The site on this target, an LXG domain-containing protein from Cohnella, poses a problem of mixed chemistry. Its largely helical surface places glutamates and arginines beside aliphatic and aromatic side chains, so a binder must cover nonpolar patches without stranding the charges next to them.

Target: MEMVDRGQFIECLYREVGDMLSRAKQTYLTDSETLQKLDMVYGGVETIKHRFPSSEAWWEQAAAGLEEIRIRLVTMSENRLYTS

Starting antibody Fv: VH: DVQLQESGPSLVKPSQTLSLTCSVTGDSFFSFLWSWIRKFPGNRLEYMGFVSSDGLTYYNPSLKSRISITRDTSKNQYYLDLNSVTTEDTATYYCANQALTYWGQGTLVTVSA VL: DIVLTQSPATLSVTPGNSVSLSCRASQSVSNYLHWYQQKSHESPRLLIKYANILASGIPSRFSGSGSGTDFTLSINSVETEDFGMYFCQQSSNVHFTFGGGTKLEIK

Backbone model:
Amino acid sequence: MEMVDRGQFIECLYREVGDMLSRAKQTYLTDSETLQKLDMVYGGVETIKHRFPSSEAWWEQAAAGLEEIRIRLVTMSENRLYTS
Amino acid sequence: DVQLQESGPSLVKPSQTLSLTCSVTGDSFFSFLWSWIRKFPGNRLEYMGFVSSDGLTYYNPSLKSRISITRDTSKNQYYLDLNSVTTEDTATYYCANQALTYWGQGTLVTVSA
Amino acid sequence: DIVLTQSPATLSVTPGNSVSLSCRASQSVSNYLHWYQQKSHESPRLLIKYANILASGIPSRFSGSGSGTDFTLSINSVETEDFGMYFCQQSSNVHFTFGGGTKLEIK
């Protein structure tokens, strides 16, 4: 099986995480300050992708940032913040 | 690039608290979550949990309330405390970023009387 | 817990031959399945992220395939430096789990 283009993969992950973040805002998964911080990180990934699209290191940093947002959102959902 | 280094005692007695430090250098712009993983004799890997730079934690349910992962972001250090250890906690302990792309060298902790 | 079952437990191979390592998940992990190599006295090294994306600095003889529950790591023309342990790991939920590992050894 051939390896997927790293740029196309990052675009897909970016869209998926963006959808998750939008749903988190709509459902008030966590407080607005935390959601704003995640939104700033999310926008920062787009900036790096735009400025350094051919750099081999950019995809790993972009993927790491997006994955940290994703896992943080999944953690909040699974912890059911409203049960504390 | 990010580099991680574990430090702490290599020998702990049963019922005591295992305490380790992860020192992080070479800052990544997007790394907010820092993890602990351990490898038992016999090559079984167990994800222990993470802490975020703003204090969000996740702990593996198998460790229940014995585990605490904390941070000092001004020192870029992350800490593992595992209470009430037994010989079954003998393992090599690693710290890593959340994506598990950067790992420390690992430190063997032996729990014995 | 999402259980990852790796097979075989041990795989003996003559350098130059190709091999495939299996990882099966107890429920779908989508493409959130990653592969690591660990040699004696070393930390795990990321080989493949997201089922089929080669990590930076990893030789092209490594490749990954699969989605959902059945995943494969392939090594084309095994080299002597490739011997060691191979682990799969899933991140589809926050409770990351690892497979039991496959030991790749010289035949």

Binder residues carry the prefix H: (heavy chain) or L: (light chain), and target residues have none. Numbering is sequential along each chain and follows no antibody scheme. All structures and binding effects here are computed, not measured. Each variant is made from, and compared with, the parent, meaning the best design so far.

The first variant pairs H:S52L with H:D54I in CDR-H2, where the serine grazes R72 and the aspartate forms a salt bridge with it. The pair is predicted to impair binding. The variant has no reliable placement on the target. Two nonpolar side chains offer the arginine no countercharge, which may be the cause, although their effects cannot be separated.

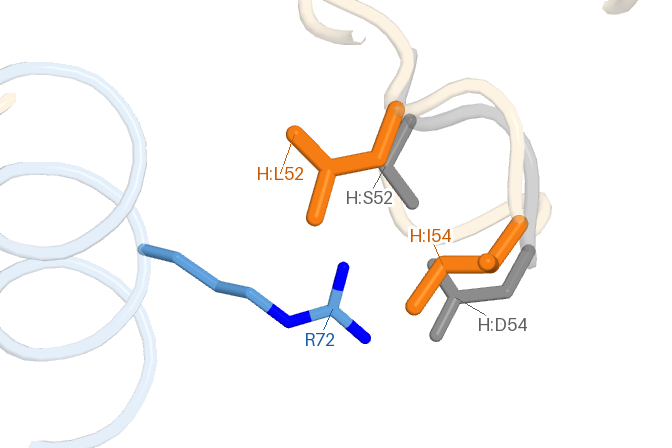
H:S52L and H:D54I near R72, overlaid on the parent's pose, with old side chains gray, new ones orange and target residues blue. In every panel, a dashed line is a polar contact in that particular model; the text goes by what most predictions agree on, which may be fewer bonds.

H:F30Q replaces a CDR-H1 ring that lies against V41, G44, V45, I48, Q61 and G65. This variant ranks lower, and its binding mode is uncertain. The glycines probably leave a shallow hollow among the aliphatic side chains, which a flat, nonpolar ring fills better than a flexible amide.

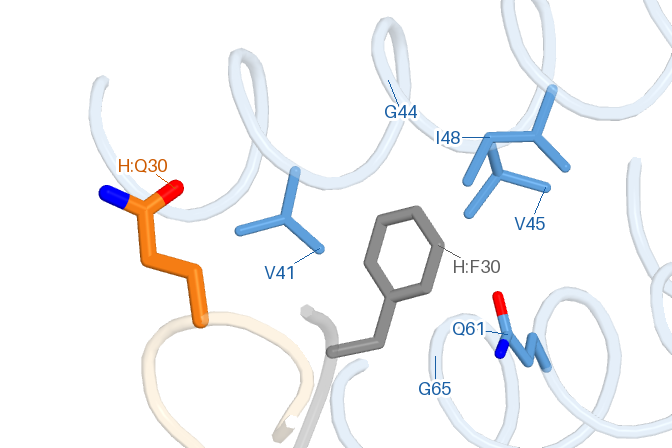
H:F30Q overlaid on the parent's pose, with V41, G44, V45, I48, Q61 and G65.

In CDR-L3, L:S91M alters a serine that hydrogen-bonds to R70 through both backbone and side chain. The edit is predicted to be deleterious, and no dependable complex emerges. Methionine lacks the hydroxyl, and its extra length may also keep the arginine away from the backbone.

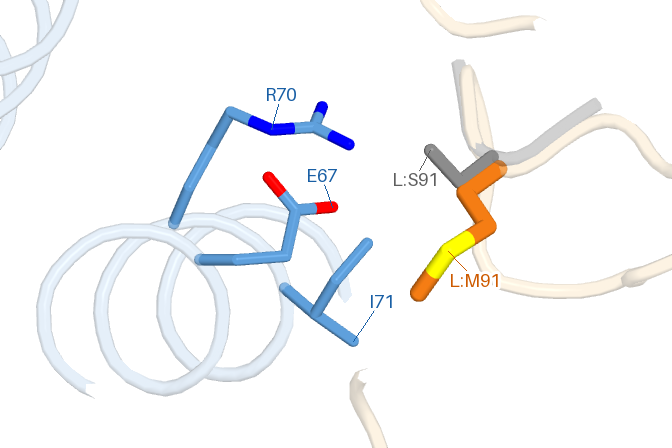
L:S91M with E67, R70 and I71.

L:Y32D and L:L54V are introduced together. The CDR-L1 tyrosine hydrogen-bonds to E16 and rests against R70, while the CDR-L2 leucine bonds to R6 through its backbone. The combination ranks below the parent, with its position on the target unresolved. Valine retains the backbone groups, so suspicion falls more on the aspartate, but this variant cannot apportion the effect.

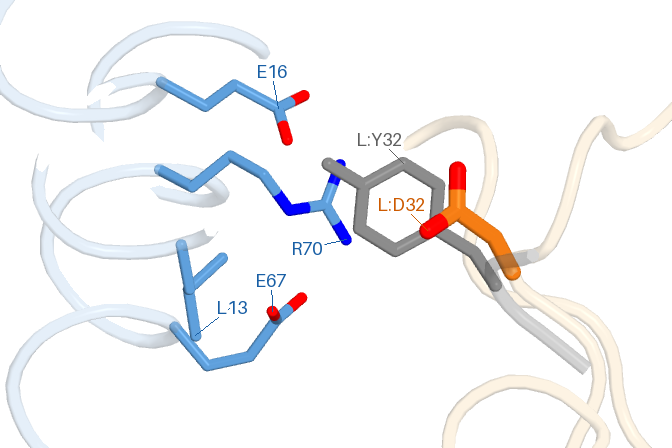
L:Y32D overlaid on the parent's pose, with L13, E16, E67 and R70.

H:Y58D changes a CDR-H2 tyrosine that only brushes T75. The predicted effect is neutral, and the parent is kept. The aspartate makes no persistent contact, while elsewhere H:F32 meets R72, H:N97 hydrogen-bonds to E68 and L:V94 reaches V74. The position appears peripheral, and these additions bring no net advantage.

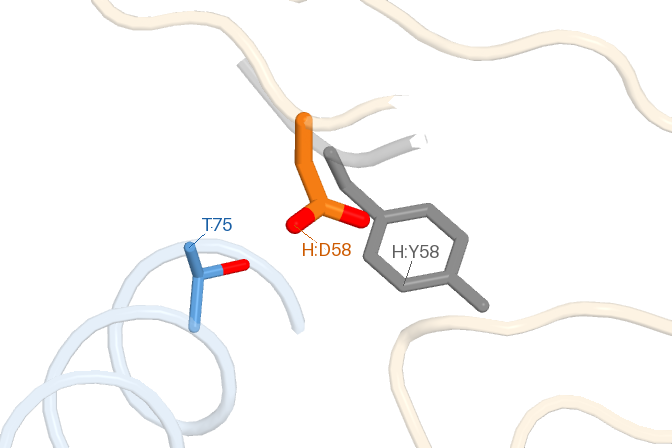
H:Y58D with T75.

L:Y32D is next made alone, again removing the tyrosine that spans E16 and R70. It is predicted to impair binding and yields no trustworthy pose, so this edit suffices for a loss without L:L54V. Aspartate could in principle pair with R70, but it is short, has no ring to lay against the arginine and brings negative charge toward E16.

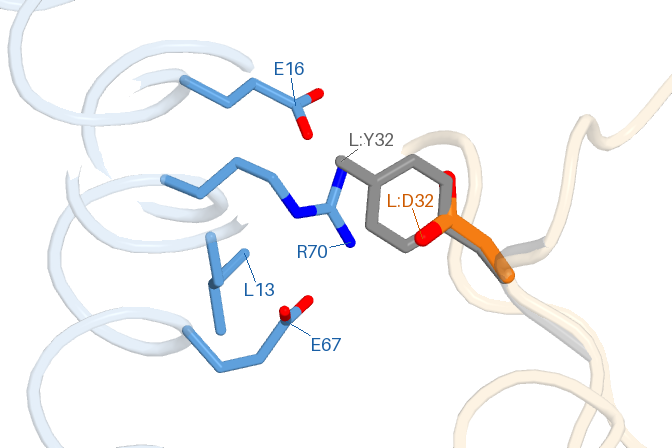
L:Y32D superposed on the parent complex, with L13, E16, E67 and R70.

H:D54W puts an indole in place of the carboxylate that pairs with R72. The variant ranks lower and cannot be placed with confidence. Tryptophan can stack on arginine, yet this result and the earlier pair containing H:D54I both suggest that nonpolar bulk is a poor substitute for a small acid here.

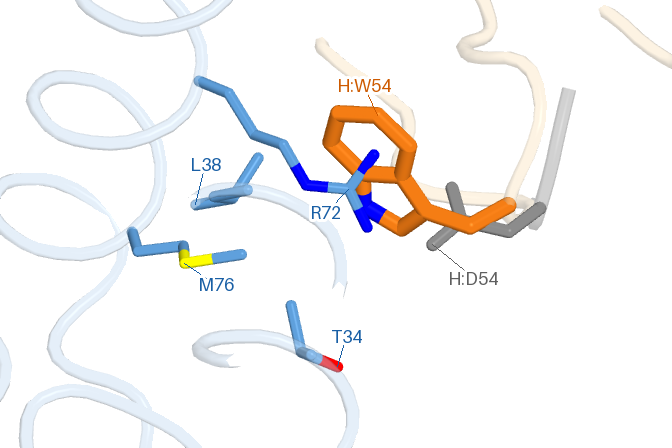
H:D54W overlaid on the parent's pose, with T34, L38, R72 and M76.

H:F32V and H:L33K alter neighboring CDR-H1 residues that both hydrogen-bond to E68 through the backbone. The phenylalanine also lies against V41 and E68, and the leucine against E68 and I71. Together the edits are predicted to be deleterious, and the docking becomes uncertain. Valine covers less surface, and lysine may bury a charge beside I71 instead of pairing with E68. Either could unsettle the loop.

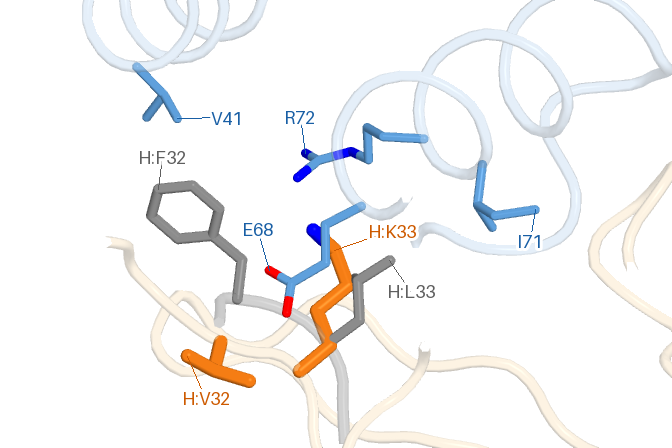
H:F32V and H:L33K with V41, E68, I71 and R72.

L:Y50W enlarges a CDR-L2 residue that contacts F9 and E67 and hydrogen-bonds to the latter. The variant ranks about level with the parent and is not carried forward. Tryptophan keeps F9 and reaches A63 but gives up E67, and the contacts of H:F50 with T75 and H:L56 with M76 lapse. The tyrosine's hydrogen bond therefore seems dispensable when another aromatic ring covers F9.

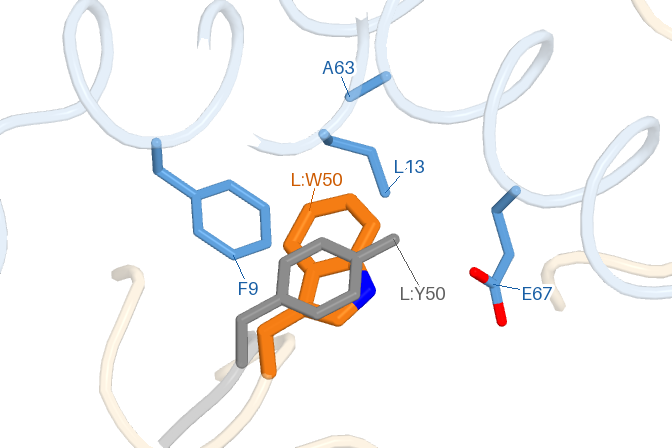
L:Y50W with F9, L13, A63 and E67.

L:Y32E is combined with L:S92N, changing the tyrosine at E16 and R70 and a CDR-L3 serine that makes only slight contact with R70. Predicted binding is impaired, and no well-defined arrangement is found. As with L:Y32D, an acid replaces the ring near E16, which plausibly explains the result, though the asparagine's share is unknown.

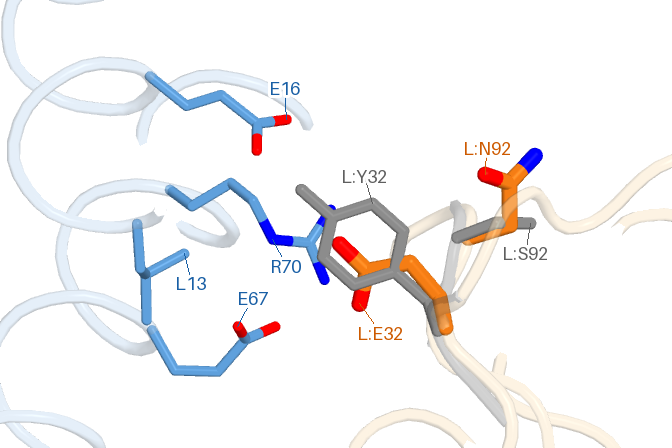
L:Y32E and L:S92N overlaid on the parent's pose, with L13, E16, E67 and R70.

Another variant joins H:A99L in CDR-H3 with L:F96L in CDR-L3. The alanine has no consistent target contact, and the phenylalanine lies against I71. This pair ranks lower and leaves the binding geometry in doubt. One edit adds bulk and the other removes it, so crowding and lost packing are both possible causes.

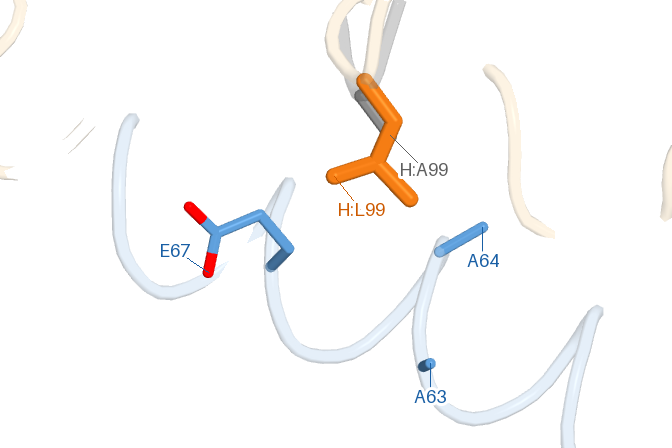
H:A99L with A63, A64 and E67.

H:L56V shortens a CDR-H2 side chain that touches R72 and M76. The edit is predicted to be neutral, so the parent stands. Valine keeps R72 but no longer reaches M76, suggesting that the methionine contact contributes little.

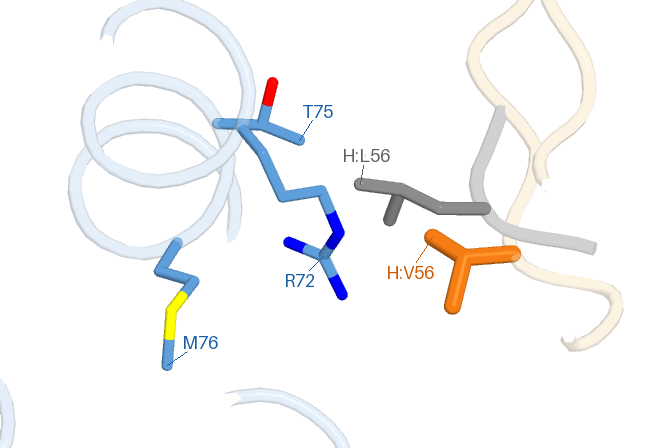
H:L56V with R72, T75 and M76.

L:F96L is then made singly, removing the ring that meets I71. It is predicted to be beneficial, and the variant becomes the parent. The leucine has no lasting target contact, while H:F29 gains M40 and H:L56 loses M76. These contacts do not clearly explain the gain, though a smaller side chain may let the Fv settle differently. The earlier pair's loss now points to H:A99L, alone or in combination.

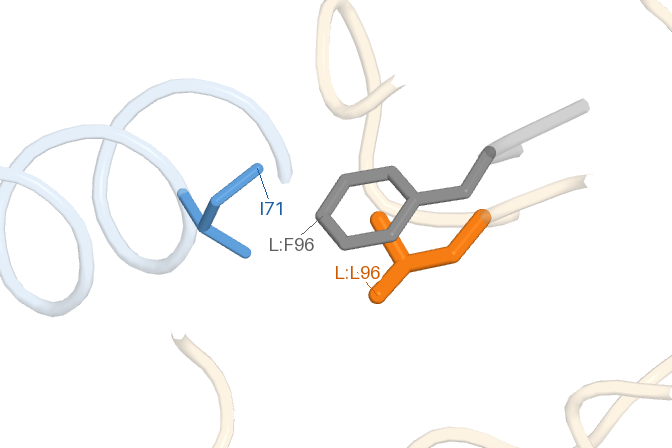
L:F96L with I71.

On this background, H:L56Y replaces a leucine that now contacts only R72. The variant ranks higher and is adopted as the parent. Tyrosine retains R72 and extends to T75. Since valine changed little, the benefit probably comes from the ring's greater reach and the broad face it presents to the arginine.

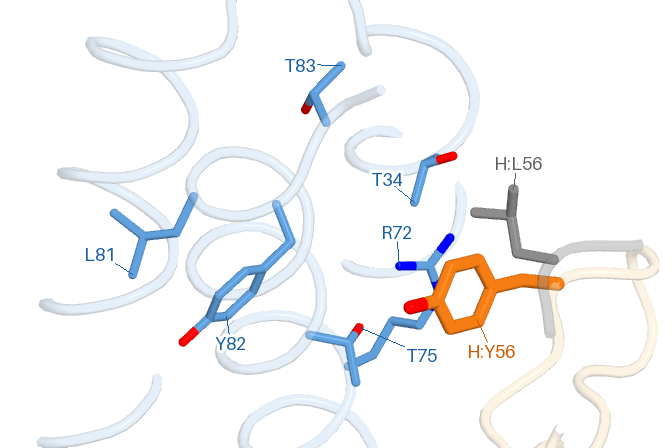
H:L56Y with T34, R72, T75, L81, Y82 and T83.

L:S92R changes a serine that, in the current parent, hydrogen-bonds to R70 through its backbone. No appreciable change in binding is predicted, and the edit is not retained. Arginine preserves the backbone bond while placing its positive charge near R70. The interaction seems to need little from the side chain, which may be exposed enough for solvent to soften the repulsion.

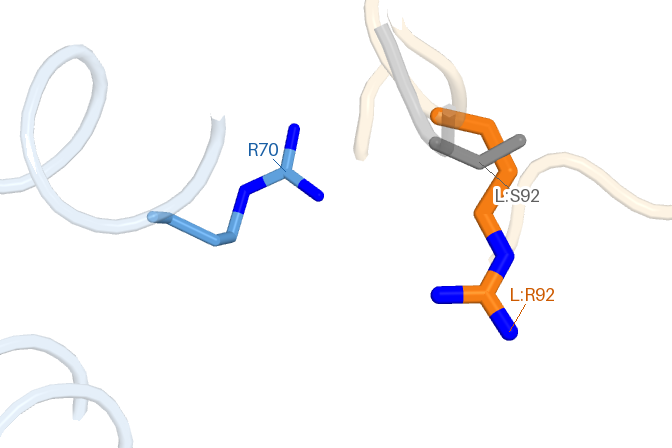
L:S92R with R70.

H:S28L and L:V94S are made together. The CDR-H1 serine has no stable target contact, and the CDR-L3 valine rests on T75. The pair is predicted to improve binding by a large margin and is carried forward. H:L28 lies against Q61, and L:S94 hydrogen-bonds to E78 through backbone and side chain. The backbones of H:D27 and H:F29 also bond to Q61, and H:F30 reaches W58, while H:F29 loses V41 and H:Q98 loses its backbone bond to E68. A better seated CDR-H1 and a hydroxyl suited to the glutamate may both contribute, but neither edit is tested alone.

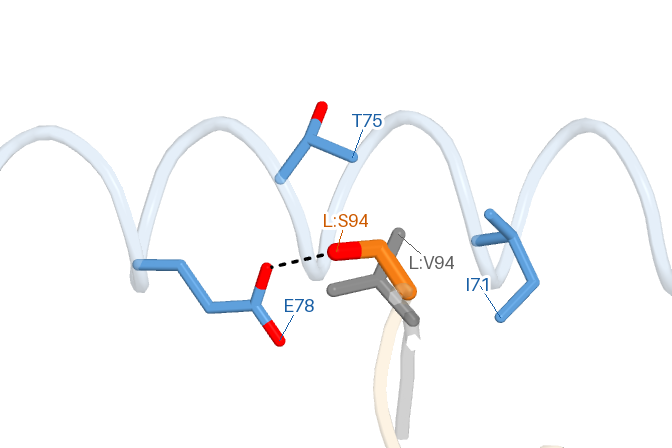
L:V94S with I71, T75 and E78.

This last variant is the best design overall. It carries H:S28L, H:L56Y, L:V94S and L:F96L, ranks far above the starting design and has a confidently predicted interface.

Final design: VH: DVQLQESGPSLVKPSQTLSLTCSVTGDLFFSFLWSWIRKFPGNRLEYMGFVSSDGYTYYNPSLKSRISITRDTSKNQYYLDLNSVTTEDTATYYCANQALTYWGQGTLVTVSA VL: DIVLTQSPATLSVTPGNSVSLSCRASQSVSNYLHWYQQKSHESPRLLIKYANILASGIPSRFSGSGSGTDFTLSINSVETEDFGMYFCQQSSNSHLTFGGGTKLEIK

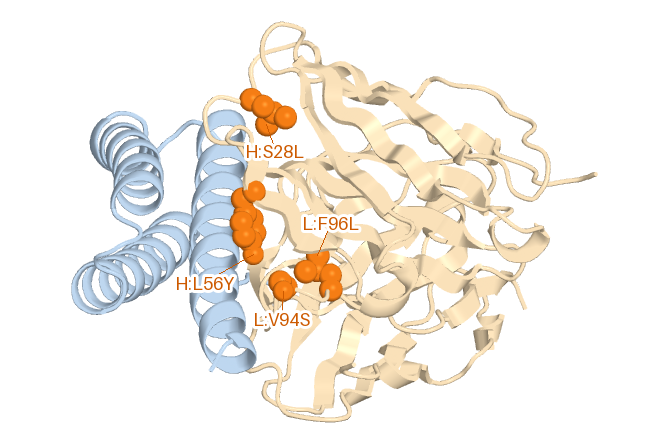
The whole final complex, with the target pale blue, the binder pale orange and side chains that differ from the start as orange spheres.

The predictions favor aromatic cover of this target's nonpolar patches, with polar groups matched to the surrounding charges. In the heavy chain, H:F30 fills the patch around G44, V45, I48 and W58, while H:F32 and H:L33 combine hydrophobic side chains with backbone bonds to E68. Position H:54 favors a small acid, whose partner is R72 at the start and K37 in the final model. Position H:56 favors tyrosine, which covers R72 and T75 and, in the final model, hydrogen-bonds to N79.

In the light chain, the predictions favor tyrosine at L:32 between E16 and R70, a small hydroxyl at L:91 for R70 and E67, and an aromatic ring at L:50 against F9. Leucine is preferred to phenylalanine at L:96. Leucine at H:28 beside Q61 and serine at L:94 beside E78 are supported as a pair. Positions H:58 and L:92 appear more tolerant.

The changes to avoid, on the same computed evidence, are an acid at L:32, a polar amide at H:30, nonpolar bulk at H:54 and a long nonpolar side chain at L:91. Paired edits also argue, less firmly, against changing H:F32 and H:L33 to valine and lysine, and against enlarging H:A99, which sits against A64 and E67 in the final model.